# A nanobody against a DUF3887 domain-containing protein

The surface this nanobody covers on its target, a DUF3887 domain-containing protein from Gilvimarinus, is built mainly from β-strands and their adjoining loops. It mixes small hydrophobic side chains with glutamates and exposed backbone groups. Every structure and outcome here comes from computational prediction, and no binding was measured.

Target sequence: MLRRLTATLLCLLCFHFVQAYEPSPQERQNAQATALQYIEHLNAGEYREAYDMHSELLNQRMDYERFAKSQAAFSDNSGKSLSDTLVGANWQLDPAKAPAEGFYVEYEFACEYQNVTPCEQTLVLYSELGERFSVMRHSRSYVNTQTGKRTGRFIAKPGNFSRL

Starting nanobody: QVQLQESGGGLVQPGGSLRLSCAASGDTFNLNTMGWYRQAPGHQRELVAVKGQVMPPSYTESVKGRFTISRDNARKMVYLQMNSLKPEDTAVYYCNAYVYTVTGGRLKFRSYWGQGTQVTVSS

Modelled complex:
Amino acid sequence: MLRRLTATLLCLLCFHFVQAYEPSPQERQNAQATALQYIEHLNAGEYREAYDMHSELLNQRMDYERFAKSQAAFSDNSGKSLSDTLVGANWQLDPAKAPAEGFYVEYEFACEYQNVTPCEQTLVLYSELGERFSVMRHSRSYVNTQTGKRTGRFIAKPGNFSRL
Amino acid sequence: QVQLQESGGGLVQPGGSLRLSCAASGDTFNLNTMGWYRQAPGHQRELVAVKGQVMPPSYTESVKGRFTISRDNARKMVYLQMNSLKPEDTAVYYCNAYVYTVTGGRLKFRSYWGQGTQVTVSS
């Protein structure tokens, strides 16, 4: 009975206090280089090159033509990239419910474009062995200052402003 | 947390000028986008001017050439110089700032608003 209670409590604590993985210097360098290269390709309109950096899983759900059209539309509306600043990284090894075993890192970037501020980009990278990383997910949240369009985390929420 | 304090509103004749100031203060935070919005009675709040970290100033069409936004990042200030004021500029002006923090490698944005300052353009 004491072992079951201890094991149950440890499992609950594990869910609430997932320990972050600390990457090796080489794993960190490999992943960060991939993230920066992907962003550079998108900013340069090199959508085939960016698409080829995707994981197979991502590309099974996203064909090139839809990807390229979506990225070109963003670029047309947002204008030239002005900055991309890496502000955070969250590493996990063999995370629960992940599609494959291996290394995962979620990068957070603060960004700005000629017509966009504020801006946040999130990249999730995957690698089986920590050597070659692929893009598993990419998303942006932003405010377009010309059209007023808001996406993601910048969509106004009830109660956020009403604190009077 | 972050607090925004506007100042510089008031009554002015058409053609006059006002300079609005907004000071950001509070616990540790990183300023991102700062801007000015206005709301006239019976109207929705509208963007007037915004300045990012590197993005050049952006203005709503009705104020271009008359209003100038600027920032002092060291003092955590944003300003709105309003020249050639018109009765249509009468509104409550609100300072807005986006700030972010990084905790555990995660970026979290928050938006803050001042209480507003009245600008009245009337003869």

Numbering runs sequentially along each chain and follows no antibody scheme. Target residues are identified as such; all others belong to the nanobody.

At the outset, T33 in CDR1 hydrogen-bonds to target T117, while the CDR2 backbone at positions 53 to 55 bonds to target E112. In CDR3, Y98 and F109 rest against target P118, L107 lies across target V87, E108, A110 and E120, and R106 forms a salt bridge with target E106. Each candidate is built on, and compared with, the best design so far.

## 1. Y98A, G104R, F109M

With Y98A, G104R and F109M, all in CDR3, predicted affinity is much lower. The candidate has no reliable pose, so its new contacts are unknown. Y98 and F109 both cover target P118 and F154 in the starting design, and removing their rings plausibly strips that patch of its partners. G104 only grazes target N90.

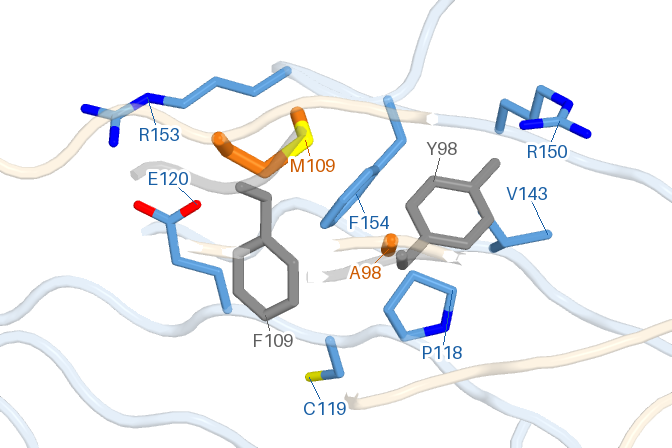
F109M and Y98A are overlaid on the earlier pose near target P118, E120 and F154, with old side chains gray, new ones orange and target residues blue. Each close-up shows one of several predicted models, with close polar atoms joined by dashes; some don't hold up in repeat predictions, and the text doesn't count them.

## 2. S58M, G104L, G105L

S58M in CDR2, with G104L and G105L in CDR3, is predicted to be strongly deleterious. No dependable complex emerges. Methionine lacks the hydroxyl that S58 can offer its hydrogen-bond partner, target Q146. Both glycines skim the strand around target N90, where leucines may crowd the surface or restrict the loop's turn.

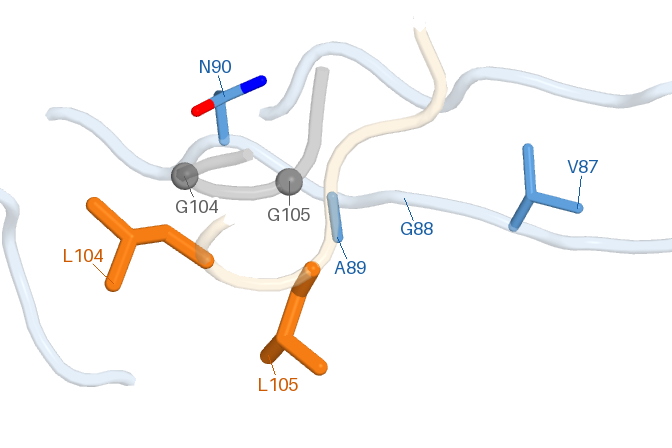
G104L and G105L are superimposed on the earlier pose beside target V87 to N90.

## 3. Q53K, S58K, Y100M

The candidate carrying Q53K and S58K in CDR2 and Y100M in CDR3 is expected to be a much stronger binder. K53 keeps the backbone bond to target E112, and position 58 switches its hydrogen bond from target Q146 to N115. M100 gives up the tyrosine's faint contact with target V87, while framework Y37 gains packing against target K149.

Added positive charge may suit this glutamate-bearing surface, but neither lysine shows a salt bridge, and the contacts do not explain so large a gain. All three edits are carried forward.

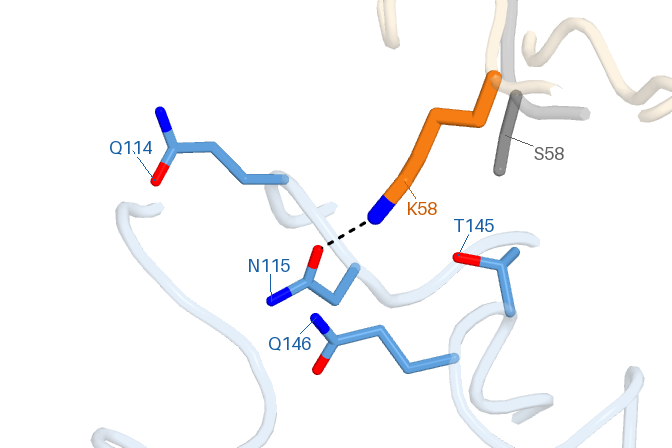
S58K is shown with target Q114, N115, T145 and Q146.

## 4. N32W, K53Q, K58L

N32W in CDR1, combined with K53Q and K58L, is predicted to be severely damaging. The model cannot place this nanobody with confidence. A bulky indole replaces an asparagine that brushes target E112, T117 and P118, and leucine cannot reproduce the side-chain hydrogen bonding available to K58 near target N115. Both recently added charges also disappear, so the cause is ambiguous.

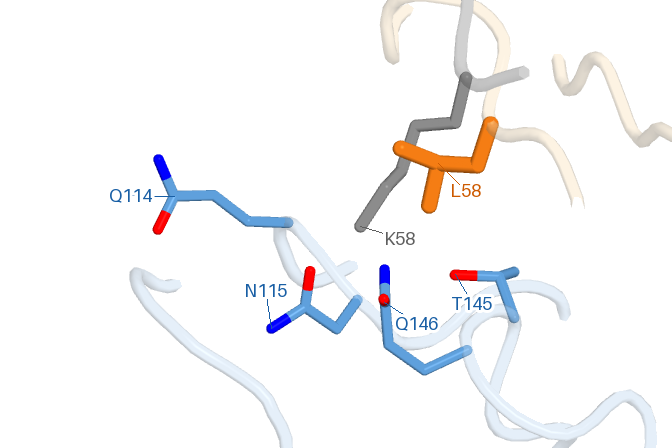
K58L appears beside target Q114, N115, T145 and Q146.

## 5. K58T, Y98L, L107I

Predicted affinity falls sharply with K58T, Y98L and L107I. The binding mode becomes uncertain. In the best design so far, K58 bonds to target N115, Y98 covers target P118 and V143, and L107 adds a backbone bond to target E108 to its packing. Leucine offers less surface than tyrosine, and isoleucine branches closer to the backbone than leucine, so staying hydrophobic may not preserve the fit.

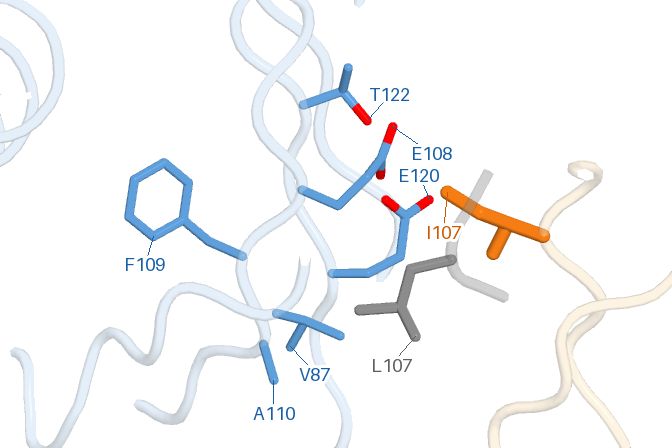
L107I is laid onto the earlier pose among target V87, E108, A110 and E120.

## 6. M55T, K58S, M100Y

M55T, together with the reversions K58S and M100Y, is predicted to be beneficial. T55 loses methionine's packing on target L82 and T145, but keeps that on target Q114 and T117 and the backbone bond to target E112. It adds hydrogen bonds to target E112 and the backbone of target Y113, which suggests that a short hydroxyl side chain suits this polar site.

S58 trades target N115 for bonds to target Q146 and the T145 backbone. Y100 packs against target A110, P118 and C119, bonding to the last one's backbone. Elsewhere, N32 and G105 gain bonds to target T117 and N90 respectively, and framework L47 meets target T147 as Y37 leaves target K149. The edits are kept, so the design now differs from the start only by Q53K and M55T.

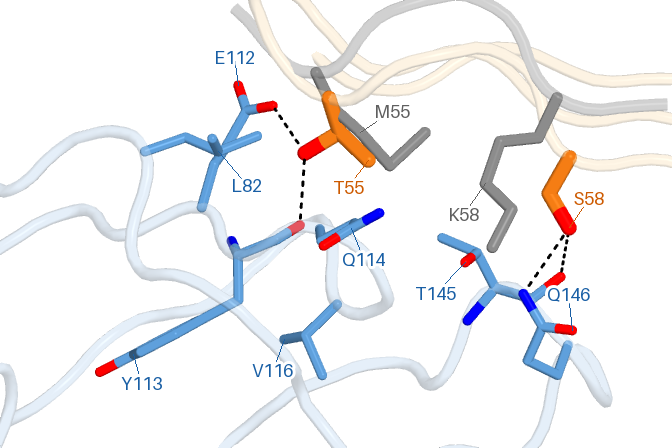
M55T and K58S are drawn with target E112, Y113, Q114, T145 and Q146.

## 7. F29S, N32F, K108R

With F29S and N32F in CDR1 and K108R in CDR3, predicted affinity is higher. F32 exchanges a hydrogen bond to target T117 for packing on target A110, E112 and P118, where a flat ring can cover nonpolar carbon atoms. Position 29 has no lasting contact before or after, and R108 comes just within reach of target E120.

Y100 loses its packing on target A110 and P118 and its bond to target C119, joining V102 against target V87. T55 gains a bond to the backbone of target V116. N32F is the likeliest contributor, though it is not tested alone. This candidate becomes the best design so far.

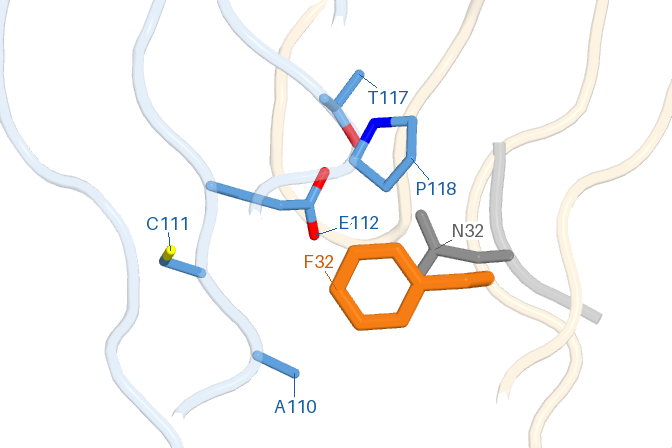
N32F is shown against target A110, E112, T117 and P118.

## 8. V54L, G105M, L107I

A weaker binder is expected from V54L in CDR2 with G105M and L107I in CDR3. L54 keeps target L82 and its backbone bond to target E112 but no longer packs on that glutamate. I107 loses target A110, and M105, like the glycine, only skims the surface. Neighboring T55 gains some packing but loses its bonds to target E112 and Y113, suggesting that a modest change in shape can disturb the CDR2 hydrogen-bond network.

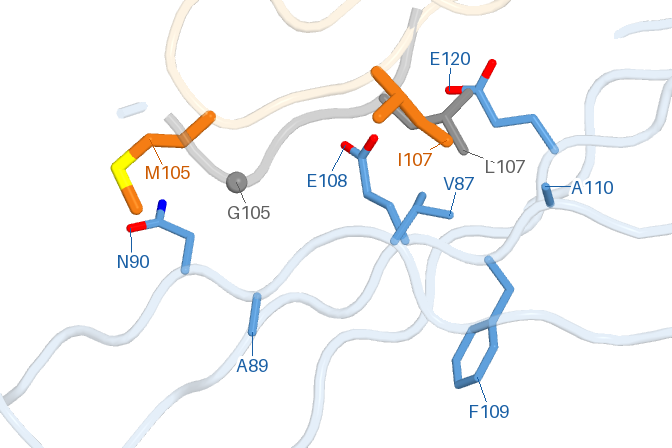
L107I and G105M are pictured with target V87, A89, N90, E108 and A110.

## 9. V54I, L107T, R108N

V54I, L107T and R108N together are predicted to be highly deleterious. The nanobody shifts on the target. I54 loses steady contact with target L82 and E112, the shorter T107 retains only target E108, and N108 no longer reaches target E120. T33 also lets go of target T117. New packing by L47 and V50 apparently cannot make up for these losses.

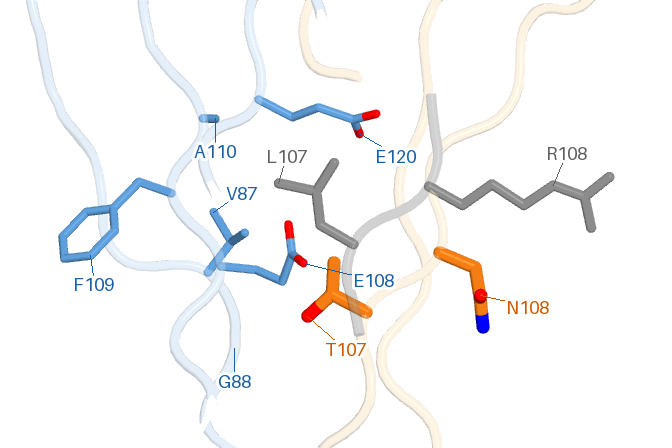
L107T and R108N are displayed near target V87, E108, A110 and E120.

## 10. F32L, T55L, F109V

Combining F32L, T55L and F109V gives much lower predicted affinity. No convincing pose is found. Both phenylalanines pack on target P118, and smaller aliphatic side chains probably cover it less well. Leucine at 55 also removes the hydroxyl from a site where threonine bonds to target E112, Y113 and V116.

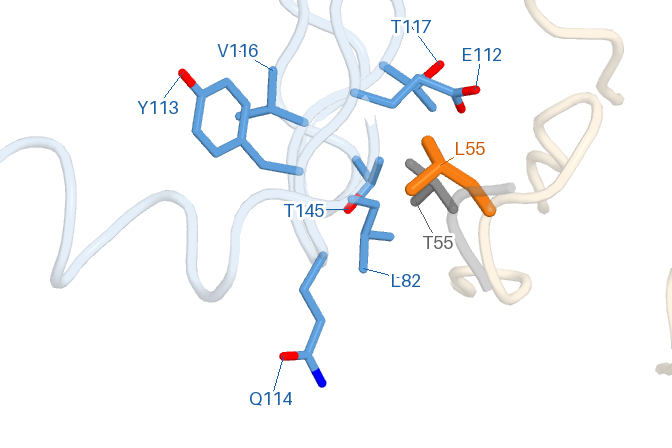
T55L is overlaid on the earlier pose near target E112, Y113, Q114 and V116.

## 11. V50W, G52R, T55D

The CDR2 edits V50W, G52R and T55D are predicted to be very damaging. The position of the nanobody is left unresolved. V50 packs on target T145 and G52 lies close to target E112 and T117, so much larger residues may not fit. Aspartate at 55 would also bring a negative charge beside target E112, without threonine's hydrogen-bond donor.

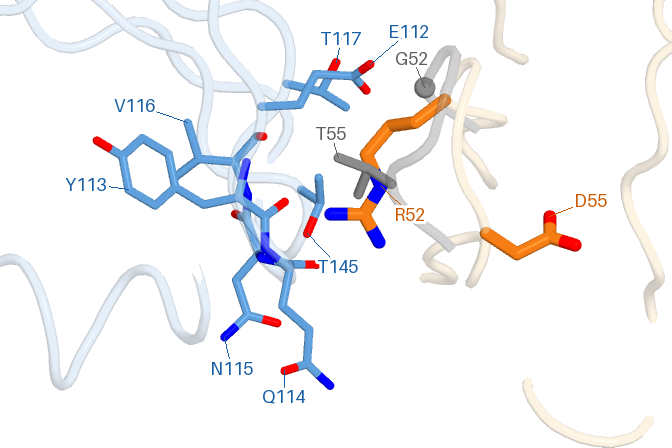
T55D and G52R are set on the earlier pose beside target E112 to T117.

## 12. G52T, S58T, G105R

With G52T, S58T and G105R, the nanobody is expected to be a far weaker binder. It has no trustworthy pose. Threonine preserves the hydroxyl of S58 but adds a methyl group where serine sits against target T145. The other edits replace glycines lying near target E112 and G88 respectively, possibly costing clearance or backbone freedom.

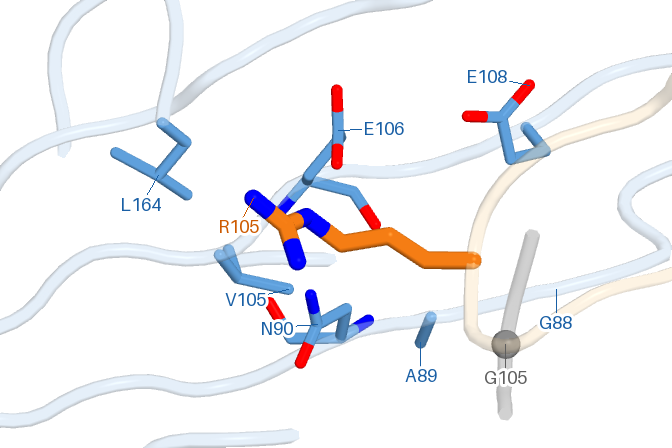
G105R is superimposed on the earlier pose near target G88, A89, N90 and E108.

## 13. T33E, Y98R, F109L

Predicted affinity drops steeply for T33E, Y98R and F109L. The complex cannot be modelled reliably. All three original residues pack on target P118, and T33 also bonds to target T117. Placing charged groups around the proline while removing aromatic rings probably spoils a largely nonpolar contact.

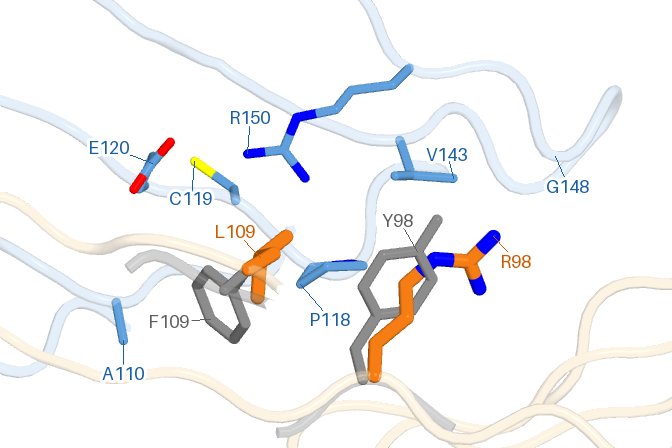
F109L and Y98R are laid onto the earlier pose around target P118, E120 and V143.

## 14. F32Y, V50Y, Y98W

F32Y, V50Y and Y98W are predicted to be strongly deleterious as a set. Y32 and W98 keep their predecessors' partners, while Y50 gains a bond to the target T117 backbone and packs more widely, reaching target V143 and G148. However, T55 loses its bond to target V116, P56 leaves target Q114, and S58 stops packing on target T145. The added bulk may displace CDR2, although the contacts only partly explain the size of the loss.

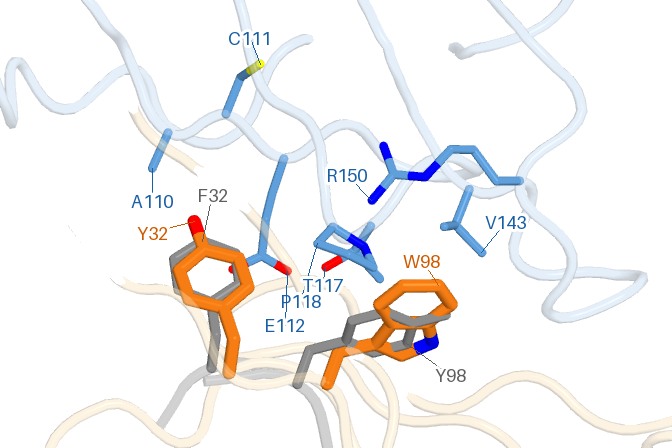
F32Y and Y98W are drawn with target A110, E112, P118 and V143.

## 15. T33G, G52Y, F109S

A much weaker binder is expected after T33G, G52Y and F109S. The prediction gives no secure pose. Glycine removes the side chain that meets target T117 and P118, and serine cannot match the cover that F109 gives target P118 and E120. Tyrosine at 52 may again overfill a close approach.

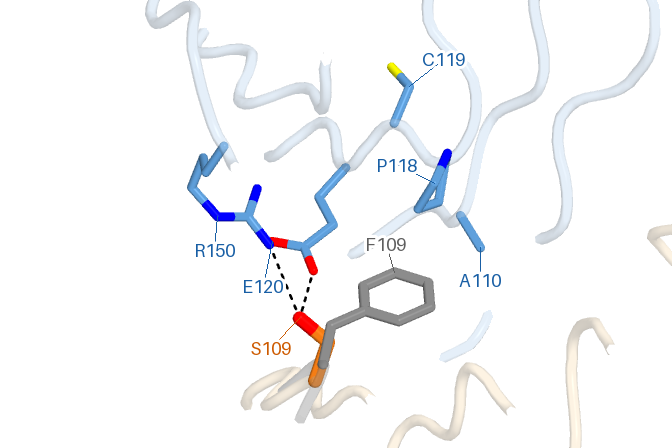
F109S is placed on the earlier pose beside target P118, C119 and E120.

## 16. Y98L, L107F, F109L

The CDR3 edits Y98L, L107F and F109L are predicted to be severely damaging. No well-defined complex results. The rings beside target P118 give way to leucines, while a ring replaces the leucine spanning target V87, E108, A110 and E120. Because the loop stays hydrophobic, shape is the more likely problem.

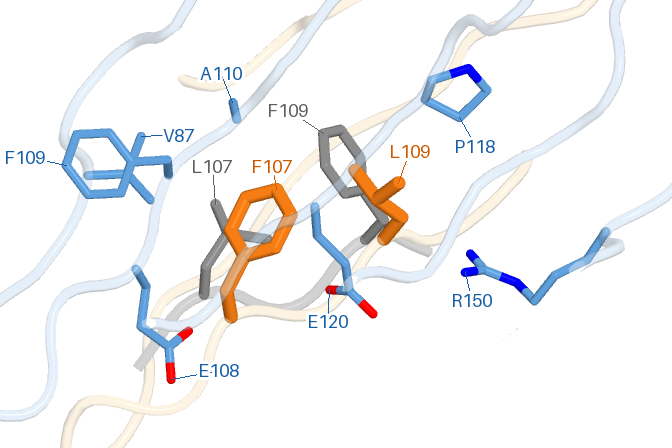
L107F and F109L are overlaid on the earlier pose with target V87, A110, P118 and E120.

## 17. F32W, T33V, Y98I

For F32W, T33V and Y98I, predicted affinity is lower. W32 keeps the phenylalanine's packing and adds a bond to target T117, so tryptophan can be accommodated here. V33 preserves threonine's packing but cannot make its bond to target T117. I98 holds target P118 but loses target V143, and T55 loses its bond to target V116. These losses appear to outweigh the gains.

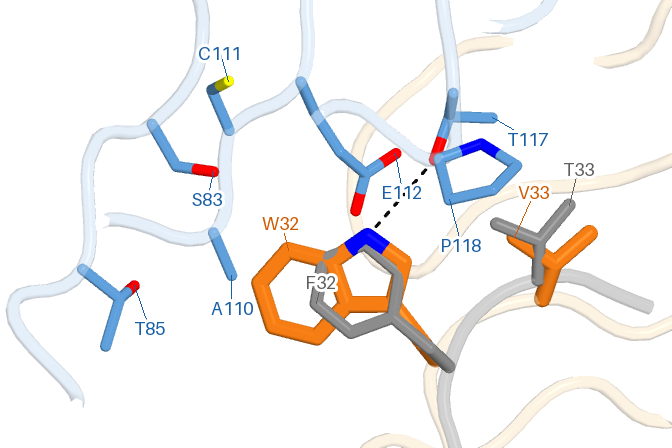
F32W and T33V are shown with target A110, E112, T117 and P118.

## What this target wants from a binder

Candidate 7 is the best design overall. It carries F29S, N32F, Q53K, M55T and K108R, has a confidently modelled interface, and is expected to be a much stronger binder than the start.

Final sequence: QVQLQESGGGLVQPGGSLRLSCAASGDTSNLFTMGWYRQAPGHQRELVAVKGKVTPPSYTESVKGRFTISRDNARKMVYLQMNSLKPEDTAVYYCNAYVYTVTGGRLRFRSYWGQGTQVTVSS

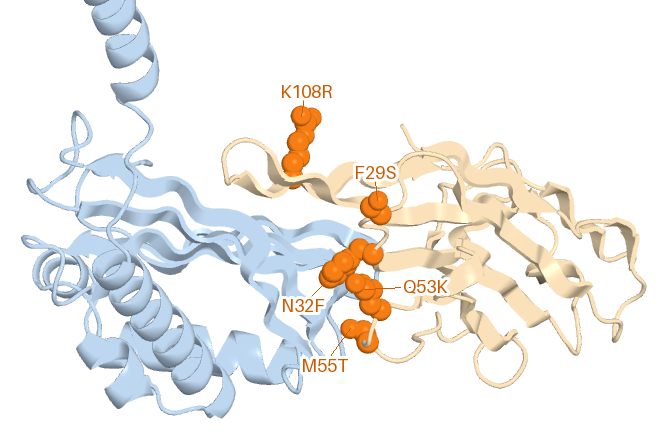
The whole final complex shows the target in pale blue, the nanobody in pale orange and side chains that differ from the start as orange spheres.

The predictions favor aromatic cover around target P118, supplied by F32, Y98 and F109, with T33 bonding to adjacent target T117. Along target E112 to V116, they favor backbone bonds from positions 53 to 55, a compact valine at 54 and a small hydroxyl side chain at 55. S58 and V50 meet target T145. On the CDR3 side, L107 spans target V87, E108, A110 and E120, Y100 and V102 rest on target V87, and R106 pairs with target E106. K53 accompanies the large predicted gain, though its side chain's role is unexplained.

The predictions disfavor replacing the glycines at 52, 104 and 105, enlarging V50 or V54, reshaping L107, putting leucine or aspartate at 55, and removing the rings at 98 or 109. Since every candidate combines edits, these preferences are inferences. Taken together, they favor side chains that cover the proline while leaving the CDR2 hydrogen bonds in place.